# Mutating an antibody Fv against HypA

The target is the hydrogenase maturation factor HypA from Limnothrix. Its site combines β-strands and loops, with both charged and nonpolar side chains.

Target sequence: MHELGITQELVRLALAQAQGAPIRRLGLAVGALSGISTEAIAFCFGPCAMGTALEGAELDITIVPGRARCHHCGRDFPLDDVVGICPHCNSLDWAIEAGQDLILKTLEIIPCA

Starting Fv: VH: QVQLQESGPGLVAPSQSLSITCTVSGFSLTSNQVNWVRQPPGKGLEWLGMITANGETHYNSALKSRLSISKDNSKSQVFLKMNSLHTDDTARYYCARESSSALDYWGQGTTLTVSS VL: DIVLTQSPASLSASVGETVTITCRASGNVNKYFAWYQQKQGKSPQLLVYSASYLADGVPSRFSGSGSGTQYSLKINSLQPEDFGSYYCQHNYGDQLTFGGGTKLEIK

Predicted structure:
């Protein structure tokens, strides 16, 4: 499963950043245009976190909407699944500005008292 | 925290010009679009125009000949100018950030009264 | 230019009821469509964008739907804080246009 490998990598990166501290919450931003299933990430997270400092941690997933900028009229517009033309001026000359990335956004550590 | 705040003259005589400033914080004008919207007392919302991240402007076709929108990215300010004011231009004027083709954050608005 | 016809213009309902506000566009707006709430004396607040997505912090009792020329906003289990005015909006083509508004009053 593609998302299993992604989830394993995210767990590894989060554990490295926490430097051994137990983690309460992990915040993940997933681009809507990334091709990544958020449901699959959520499903894989428990098993991947088992036996690590992430065990029992909450996983908060935020979907980042796709956004494009038209080079003809300058307007930004959302991308759902498929957009062939700028909705404002019908130009084919546009580029994706957001929504393609997967970002580990936040990491909340449980303090050692 | 995203914020927008309008400031304007309050009261202006007919045939004069309006200038309203929108000061923004919590986001950059080089990567975000800003719209102007007005609301006459007791009435609905009317879009006036917008300025893109790259500085392109688009206007309500019915008002285009009287409107000018500009910005200063370094001061985080967007400007609305409207010429040849009528009493019908009396309204509350808002600036708002555009995201996902919708207006997700709005200023409080500033009231303009056009009266002799 | 695409004209939005919002209905009803006024609506009276009791707490706990479900209400639906509709908006018809004179041309296809391809889900470039939003809904706003405006309480008396306040700025409008975004409720729904892209026809069906809830803005951050908006209660799940609000939902948007529609495609093409027909769009609806539904409020399940109406609460006292839901009264006020509601506006639809499209942002397709060169112009951005609002509907005429719906005033929602608690019975």
């Amino acid at each position: 499963m593609h998302e299993l490998g992604i989830t394993q990598e995210l767990v590894r990166l989060a554990l490295a950043q926490a430097q051994g501290a137990p983690i309460r919450r992990l915040g993940l931003a997933v681009g809507a245009l990334s091709g990544i299933s958020t449901e699959a990430i959520a499903f894989c997270f428990g098993p991947c976190a088992m036996g690590t400092a992430l065990e029992g941690a909450e996983l908060d997933i935020t979907i980042v909407p796709g956004r494009a900028r038209c080079h003809h009229c300058g307007r930004d517009f959302p991308l759902d699944d498929v957009v062939g033309i700028c909705p404002h001026c019908n130009s084919l000359d546009w580029a994706i500005e957001a929504g393609q990335d997967l970002i580990l956004k936040t990491l909340e550590i449980i303090p050692c008292a | 925290q995203v914020q927008l705040q309008e400031s304007g003259p309050g009261l202006v005589a007919p045939s004069q010009s309006l200038s309203i400033t929108c000061t923004v914080s919590g986001f950059s004008l080089t990567s975000n679009q800003v719209n102007w919207v007005r609301q006459p007392p007791g009435k609905g919302l009317e879009w006036l125009g917008m300025i893109t991240a790259n500085g392109e402007t688009h206007y309500n076709s019915a008002l285009k000949s009287r409107l000018s929108i500009s910005k200063d990215n370094s001061k985080s300010q967007v400007f609305l100018k409207m010429n040849s004011l009528h009493t019908d231009d009396t309204a509350r004027y808002y600036c708002a950030r555009e995201s996902s083709s919708a207006l997700d954050y709005w200023g409080q608005g500033t009231t303009l009264t056009v009266s002799s | 230019d695409i004209v939005l016809t919002q209905s009803p213009a006024s609506l009276s309902a009791s707490v706990g009821e479900t209400v639906t506000i509709t908006c018809r566009a004179s041309g296809n707006v391809n889900k470039y469509f939003a809904w706003y709430q405006q309480k008396q004396g306040k700025s409008p607040q975004l409720l729904v964008y892209s026809a069906s997505y809830l803005a951050d912090g908006v209660p799940s009792r609000f939902s948007g739907s529609g495609s093409g020329t027909q769009y609806s906003l539904k409020i399940n289990s109406l609460q006292p804080e839901d009264f006020g005015s509601y506006y639809c909006q499209h942002n397709y083509g060169d112009q951005l246009t609002f509907g005429g508004g719906t005033k929602l009053e608690i019975k």

Every structure here is a computed model, so read each effect on binding as a prediction, not a measurement. Numbering is sequential along each chain. Binder residues are marked heavy or light, and all others belong to the target. Each candidate is compared with the parent, the best design so far.

## Heavy Glu98→Trp

Problem: What does heavy Glu98→Trp do in CDR-H3?

Solution: Predicted binding is about the same. Glutamate grazes target Asp76, whereas tryptophan hydrogen-bonds to its backbone. CDR-H1 also gains hydrogen bonds, but heavy Ser101 loses contact with Pro78, so the effects may cancel.

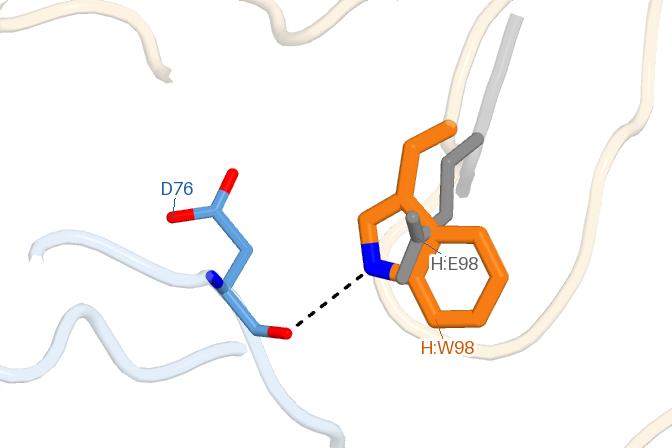
Heavy Glu98→Trp beside target Asp76, with the old side chain gray, the new one orange and the target blue. Each close-up shows one of several predicted models, with close polar atoms joined by dashes; the text counts only contacts that most of the models share.

## Light Gly93→Tyr

Problem: How does light Gly93→Tyr fare in CDR-L3?

Solution: It ranks about level with the parent. Both residues hydrogen-bond to target Pro87 and His88 through their own backbone, which probably explains why the side chain matters little.

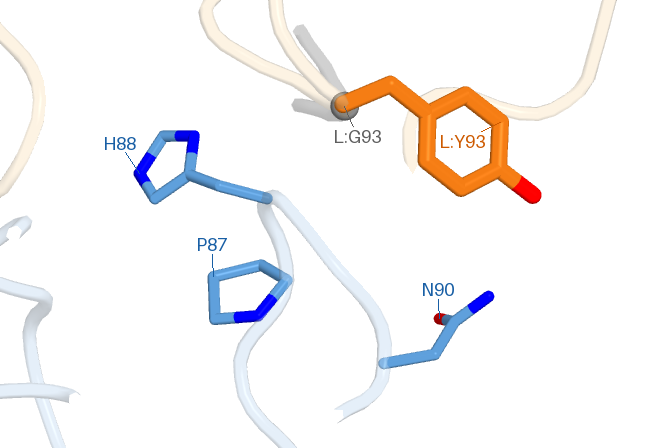
Light Gly93→Tyr near target Pro87, His88 and Asn90.

## Heavy Gln33→Phe, light Gly93→Phe, light Asp94→Glu

Problem: What follows from phenylalanines at heavy 33 and light 93, with glutamate at light 94?

Solution: The predicted loss is large. In the parent, these positions engage target Arg75, Asp76, Pro87 and His88. The candidate cannot be placed reliably on the target, so contacts cannot identify the cause.

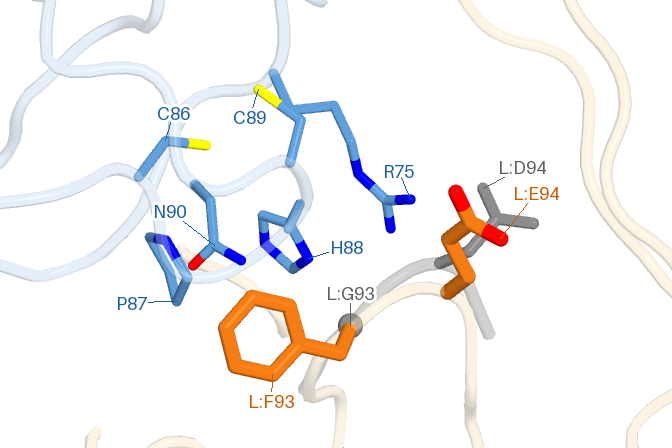
Light Gly93→Phe and Asp94→Glu near target Arg75, Pro87 and His88.

## Light Tyr32→Trp

Problem: Does light Tyr32→Trp suit CDR-L1?

Solution: It ranks far lower. Tyrosine rests against target Pro78 and Pro87; tryptophan keeps both, reaches Phe77 and hydrogen-bonds to the Pro78 backbone. These contacts do not explain the loss, though the larger ring may fit awkwardly.

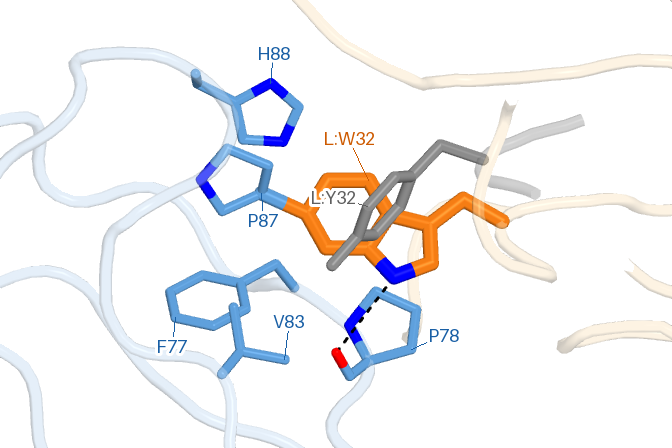
Light Tyr32→Trp with target Phe77, Pro78 and Pro87.

## Heavy Gln33→Glu, light Gly93→Lys, light Asp94→Glu

Problem: How do glutamates at heavy 33 and light 94 combine with lysine at light 93?

Solution: The candidate underperforms in silico. Heavy Glu33 stays against Arg75 but brings negative charge close to Asp76. Light Lys93 adds a hydrogen bond to Asn90, while light 94 loses its backbone bond to Arg75 and CDR-H2 sheds contacts. No single mutation can be blamed.

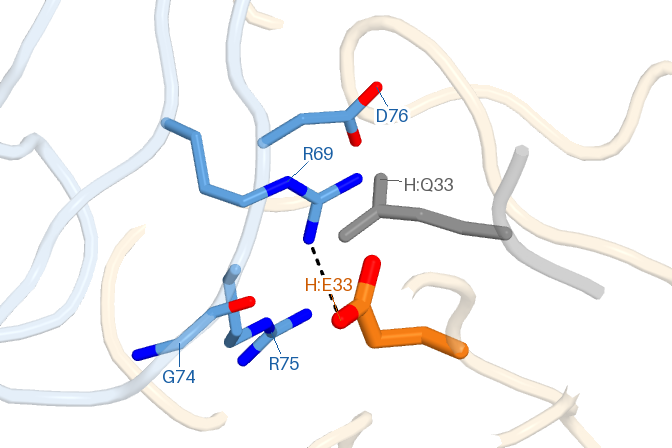
Heavy Gln33→Glu near target Arg69, Arg75 and Asp76.

## Heavy Gln33→Phe, heavy Ser100→Phe, light Asp94→Glu

Problem: What about phenylalanines at heavy 33 and 100, with glutamate at light 94?

Solution: Predicted binding is weaker. Heavy Phe33 spreads onto Arg69 and Gly74, and heavy Phe100 covers Pro65, Arg67 and Pro78. However, hydrogen bonds from heavy 33 to Asp76 and light 94 to Arg75 disappear. Extra packing may not repay lost polar contacts.

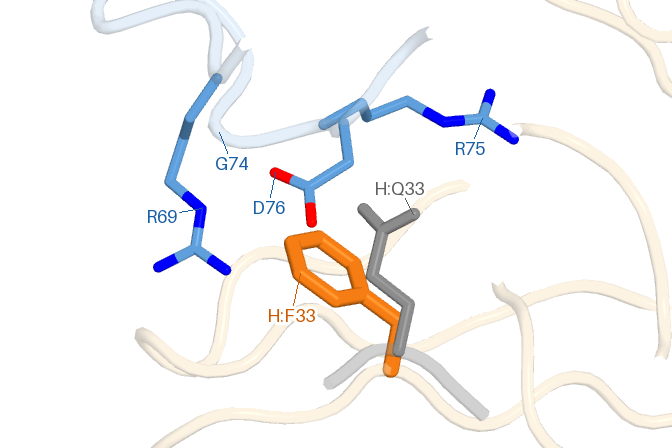
Heavy Gln33→Phe with target Arg69, Gly74, Arg75 and Asp76.

## Heavy Thr30→Tyr, heavy Ser101→Met, light Gly93→His

Problem: What comes of introducing heavy Tyr30, heavy Met101 and light His93?

Solution: The ranking hardly moves. Heavy Tyr30 finds no stable partner, and light His93 preserves the backbone bonds. Heavy Met101 extends serine's Pro78 contact to Phe77, Pro87 and His88, without evident net benefit.

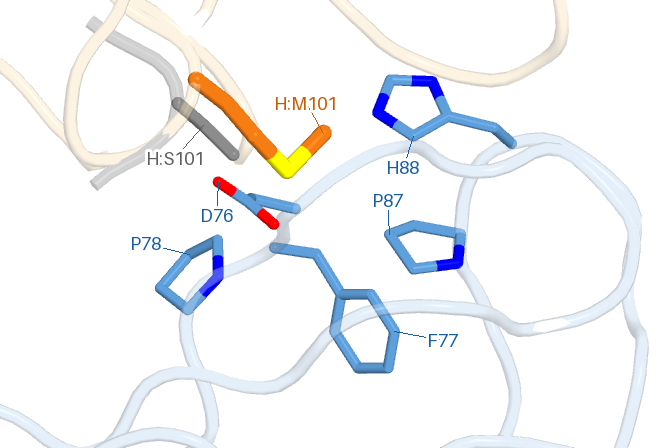
Heavy Ser101→Met among target Phe77, Pro78, Pro87 and His88.

## Heavy Ser100→Thr, light Tyr49→Leu, light Tyr92→Arg

Problem: How does the Fv fare with heavy Thr100, light Leu49 and light Arg92?

Solution: It outperforms the parent in silico, and all three mutations carry forward. Where serine only brushes Pro78, heavy Thr100, larger by a methyl group, lies against Arg67 and Pro78 and bonds to Asp76 through its backbone. Light 49, in the framework, still skims Pro65, while light 92 loosens its contact with Pro87.

Elsewhere, heavy Glu98 forms a salt bridge with Arg75, heavy Ser31 bonds to Arg69, and heavy Gln33 switches from the backbone of Asp76 to its side chain. Threonine is a plausible contributor, but no candidate isolates it.

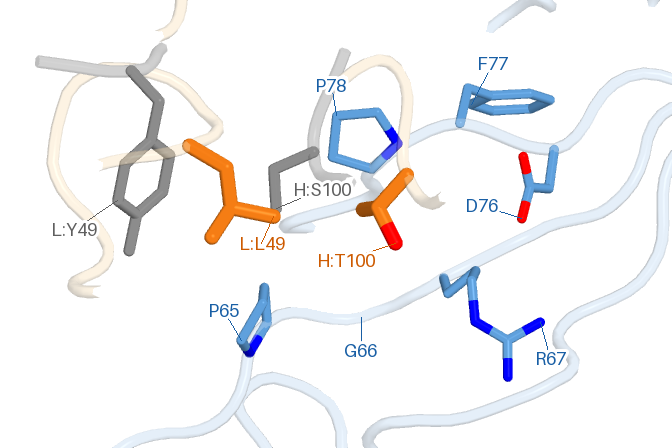
Heavy Ser100→Thr and light Tyr49→Leu near target Pro65, Arg67, Asp76 and Pro78.

## Heavy Glu56→Lys, heavy Ser99→Thr, light Asn91→Ile

Problem: What do heavy Lys56, heavy Thr99 and light Ile91 do to this parent?

Solution: They are strongly disfavored by the calculation. The original heavy residues make only marginal contact, whereas light Asn91 hydrogen-bonds to Arg75, which an isoleucine side chain cannot do. That explanation is tentative, because no dependable model of the complex emerges.

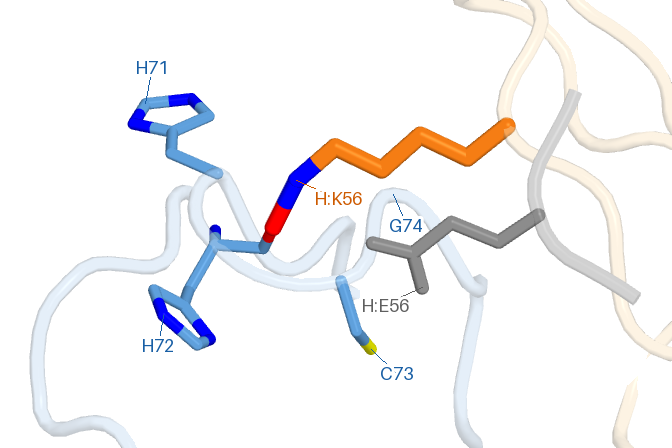
Heavy Glu56→Lys near target His71, His72, Cys73 and Gly74.

## Heavy Ser99→Gly, light Tyr53→Trp, light Asn91→Gly

Problem: Where do glycines at heavy 99 and light 91, plus tryptophan at light 53, leave the ranking?

Solution: The candidate ranks lower. Light Trp53 keeps Pro65 but loses Val64, and light Gly91 trades the Arg75 hydrogen bond for a backbone bond to His88. Heavy 99 remains peripheral, yet its neighbors lose the Arg75 salt bridge and the Asp76 bond, perhaps because glycine loosens CDR-H3.

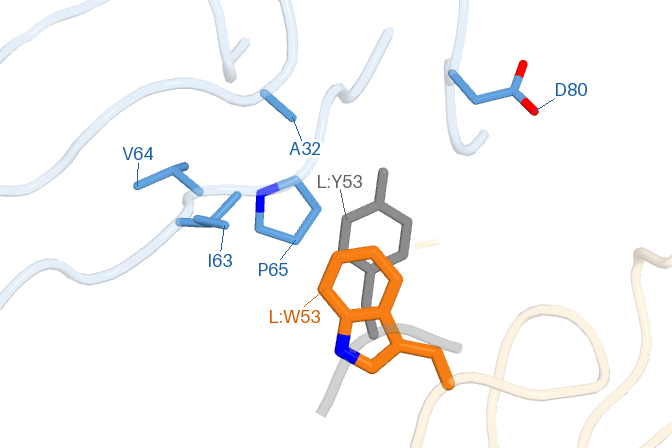
Light Tyr53→Trp beside target Ile63, Val64 and Pro65.

## Heavy Ser99→Thr, heavy Ser101→Val, light Tyr53→Asn

Problem: What is the effect of heavy Thr99, heavy Val101 and light Asn53?

Solution: Predicted binding is essentially unchanged. Heavy Val101 exchanges a His88 hydrogen bond for nonpolar contact with Pro78. Light Asn53 leaves Val64 and Pro65, heavy Thr99 has no lasting contact, and the Fv shifts on the target. The contacts do not explain why the ranking holds.

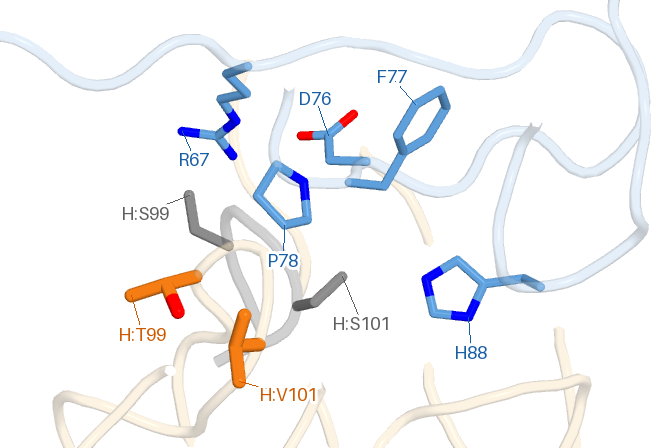
Heavy Ser101→Val and Ser99→Thr near target Arg67, Asp76, Pro78 and His88.

## Light Asp56→Trp

Problem: Does light Asp56→Trp suit CDR-L2?

Solution: Predicted binding is stronger, and this candidate becomes the parent. Aspartate forms a salt bridge with target Lys105. Tryptophan instead lies across Gly27, Leu28, Ala29, Thr62, Lys105 and Thr106. The small side chains on these strands probably leave room for a broad ring, whose buried surface outweighs the lost charge pair.

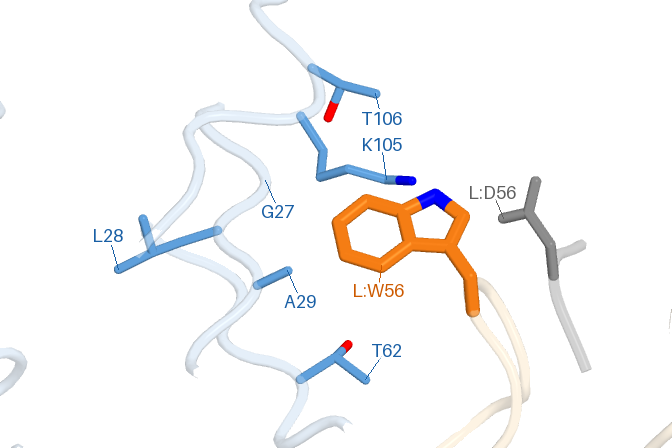
Light Asp56→Trp with target Gly27, Leu28, Ala29, Thr62, Lys105 and Thr106.

## Heavy Ser31→Gln, light Tyr53→His, light Asp94→His

Problem: How does glutamine at heavy 31 combine with histidines at light 53 and 94?

Solution: The result is a large predicted loss. Contacts at heavy 31 and light 94 stay much the same. Light Tyr53 spans Ala32, Ile63, Val64, Pro65 and Asp80, but histidine retains only Pro65, and light Trp56 loses Gly27 and Leu28. Poorer seating of CDR-L2 is a possible cause.

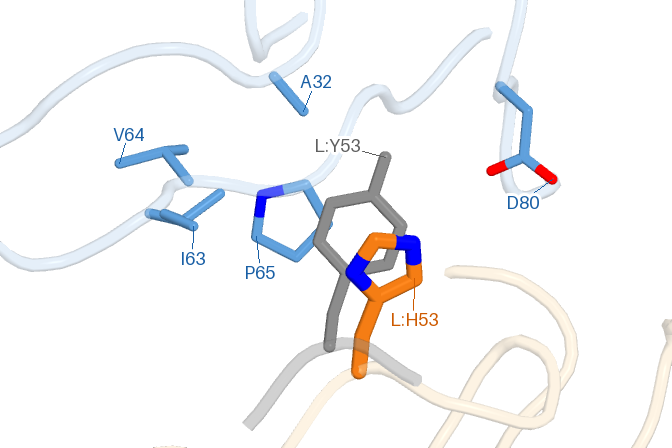
Light Tyr53→His near target Ala32, Ile63, Val64, Pro65 and Asp80.

## Heavy Gln33→Leu

Problem: What does heavy Gln33→Leu do in CDR-H1?

Solution: It roughly ties with the parent. Leucine stays against Arg75 and replaces the Asp76 hydrogen bond with packing, suggesting that this bond is dispensable. Light Asn91 gains a bond to Arg75 as heavy Ser101 loses one to His88.

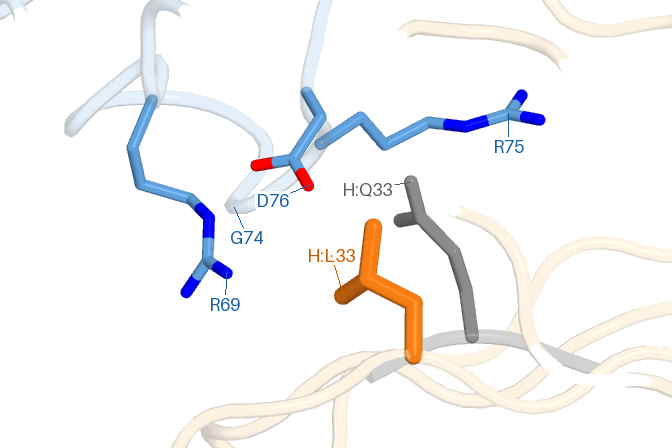
Heavy Gln33→Leu beside target Arg75 and Asp76.

## Heavy Gln33→Glu

Problem: How does heavy Gln33→Glu fare alone?

Solution: The calculation shows no clear preference. Glutamine's contacts with Arg75 and Asp76 give way to a salt bridge with Arg69 and a like charge near Asp76. Attraction and repulsion may balance.

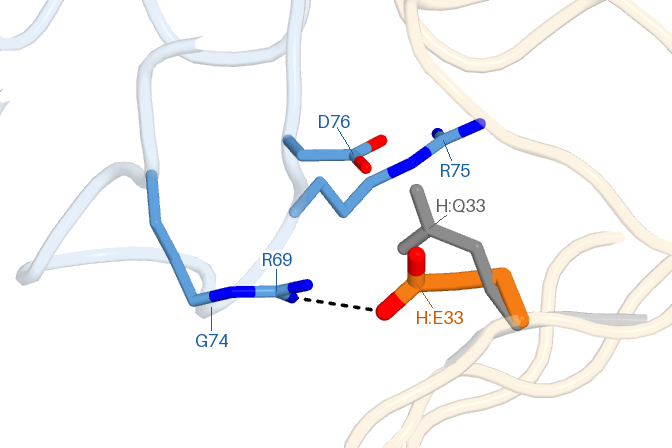
Heavy Gln33→Glu with target Arg69, Arg75 and Asp76.

## Heavy Ser31→Gly

Problem: What follows from heavy Ser31→Gly in CDR-H1?

Solution: Predicted binding holds about steady. The hydrogen bond to Arg69 comes from the binder's backbone, and glycine preserves it.

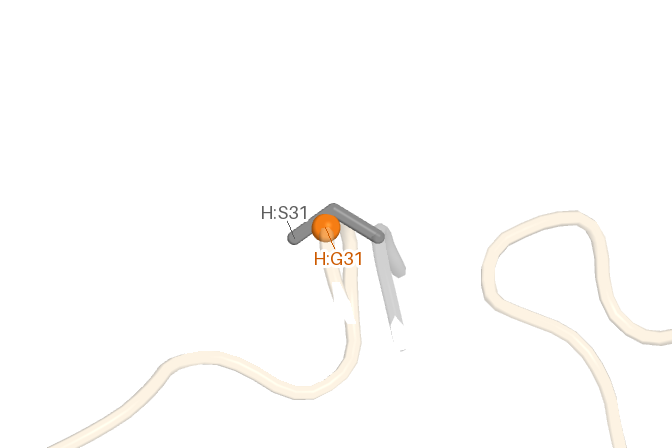
Heavy Ser31→Gly, with no target residue near enough to be drawn.

## Light Trp56→Val

Problem: Does light Trp56→Val suit CDR-L2?

Solution: It underperforms in silico. Valine makes no persistent contact with the strand surface that tryptophan covers. Being nonpolar is apparently insufficient here without reach and breadth.

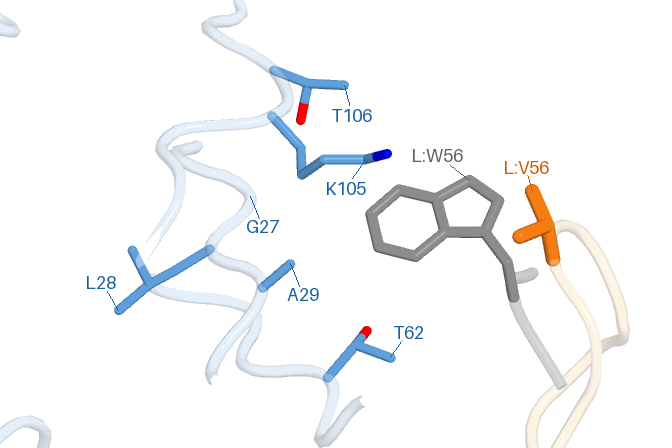
Light Trp56→Val near target Gly27, Ala29, Thr62 and Lys105.

## Heavy Thr52→Ser

Problem: What does heavy Thr52→Ser do in CDR-H2?

Solution: The rank is about the same. Threonine leans on Arg75, while serine only grazes it and Cys73, so the methyl group seems to contribute little.

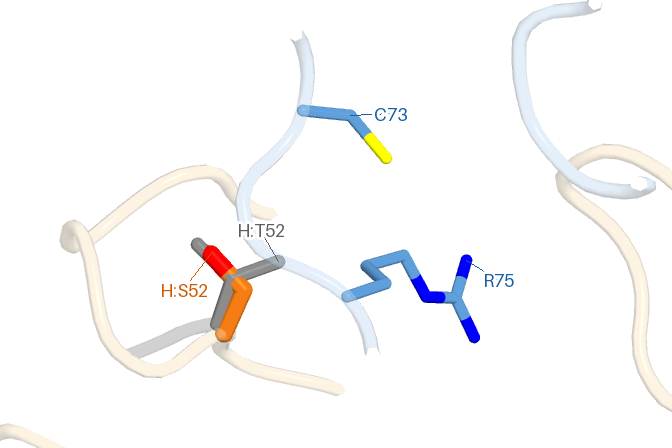
Heavy Thr52→Ser beside target Cys73 and Arg75.

## What the predictions favor

The best design carries heavy Ser100→Thr with light Tyr49→Leu, Asp56→Trp and Tyr92→Arg. It ranks higher than the start, and its interface is predicted with moderate confidence.

Final Fv: VH: QVQLQESGPGLVAPSQSLSITCTVSGFSLTSNQVNWVRQPPGKGLEWLGMITANGETHYNSALKSRLSISKDNSKSQVFLKMNSLHTDDTARYYCARESTSALDYWGQGTTLTVSS VL: DIVLTQSPASLSASVGETVTITCRASGNVNKYFAWYQQKQGKSPQLLVLSASYLAWGVPSRFSGSGSGTQYSLKINSLQPEDFGSYYCQHNRGDQLTFGGGTKLEIK

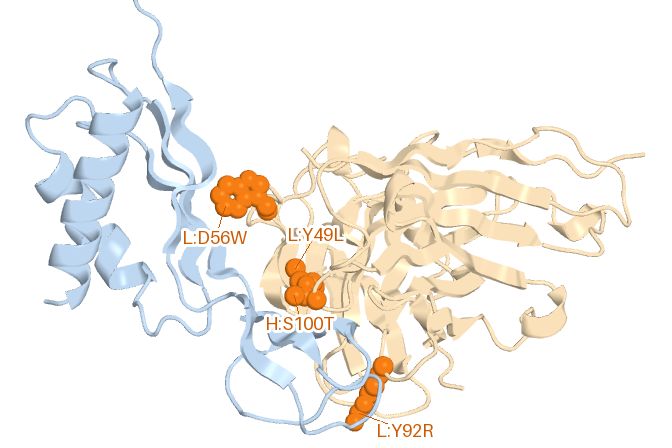
The whole final complex, with the target pale blue, the binder pale orange and mutated side chains as orange spheres.

The clearest predicted preferences are aromatic. At light 56, tryptophan covers the strands around target Ala29 and Lys105 and ranks above aspartate and valine. At light 32, against Pro78 and Pro87, tyrosine ranks far above tryptophan, so ring size must suit the patch. Light Tyr53 also makes broad contact, although one combination tolerates asparagine there.

Around target Arg75, Asp76 and Pro78, the favored design uses a compact threonine at heavy 100 and an acidic side chain at heavy 98, with heavy Met50 against Arg75. Their individual contributions remain uncertain. Heavy 31 and light 93 bond through their backbones and accept other side chains, while heavy 33 tolerates leucine or glutamate, and heavy 52 serine.

The predictions argue against shrinking light Trp56, enlarging light Tyr32, or adding bulk merely to gain contacts. They also suggest caution at light Asn91 and Asp94: every candidate that alters either ranks lower, though always alongside other mutations.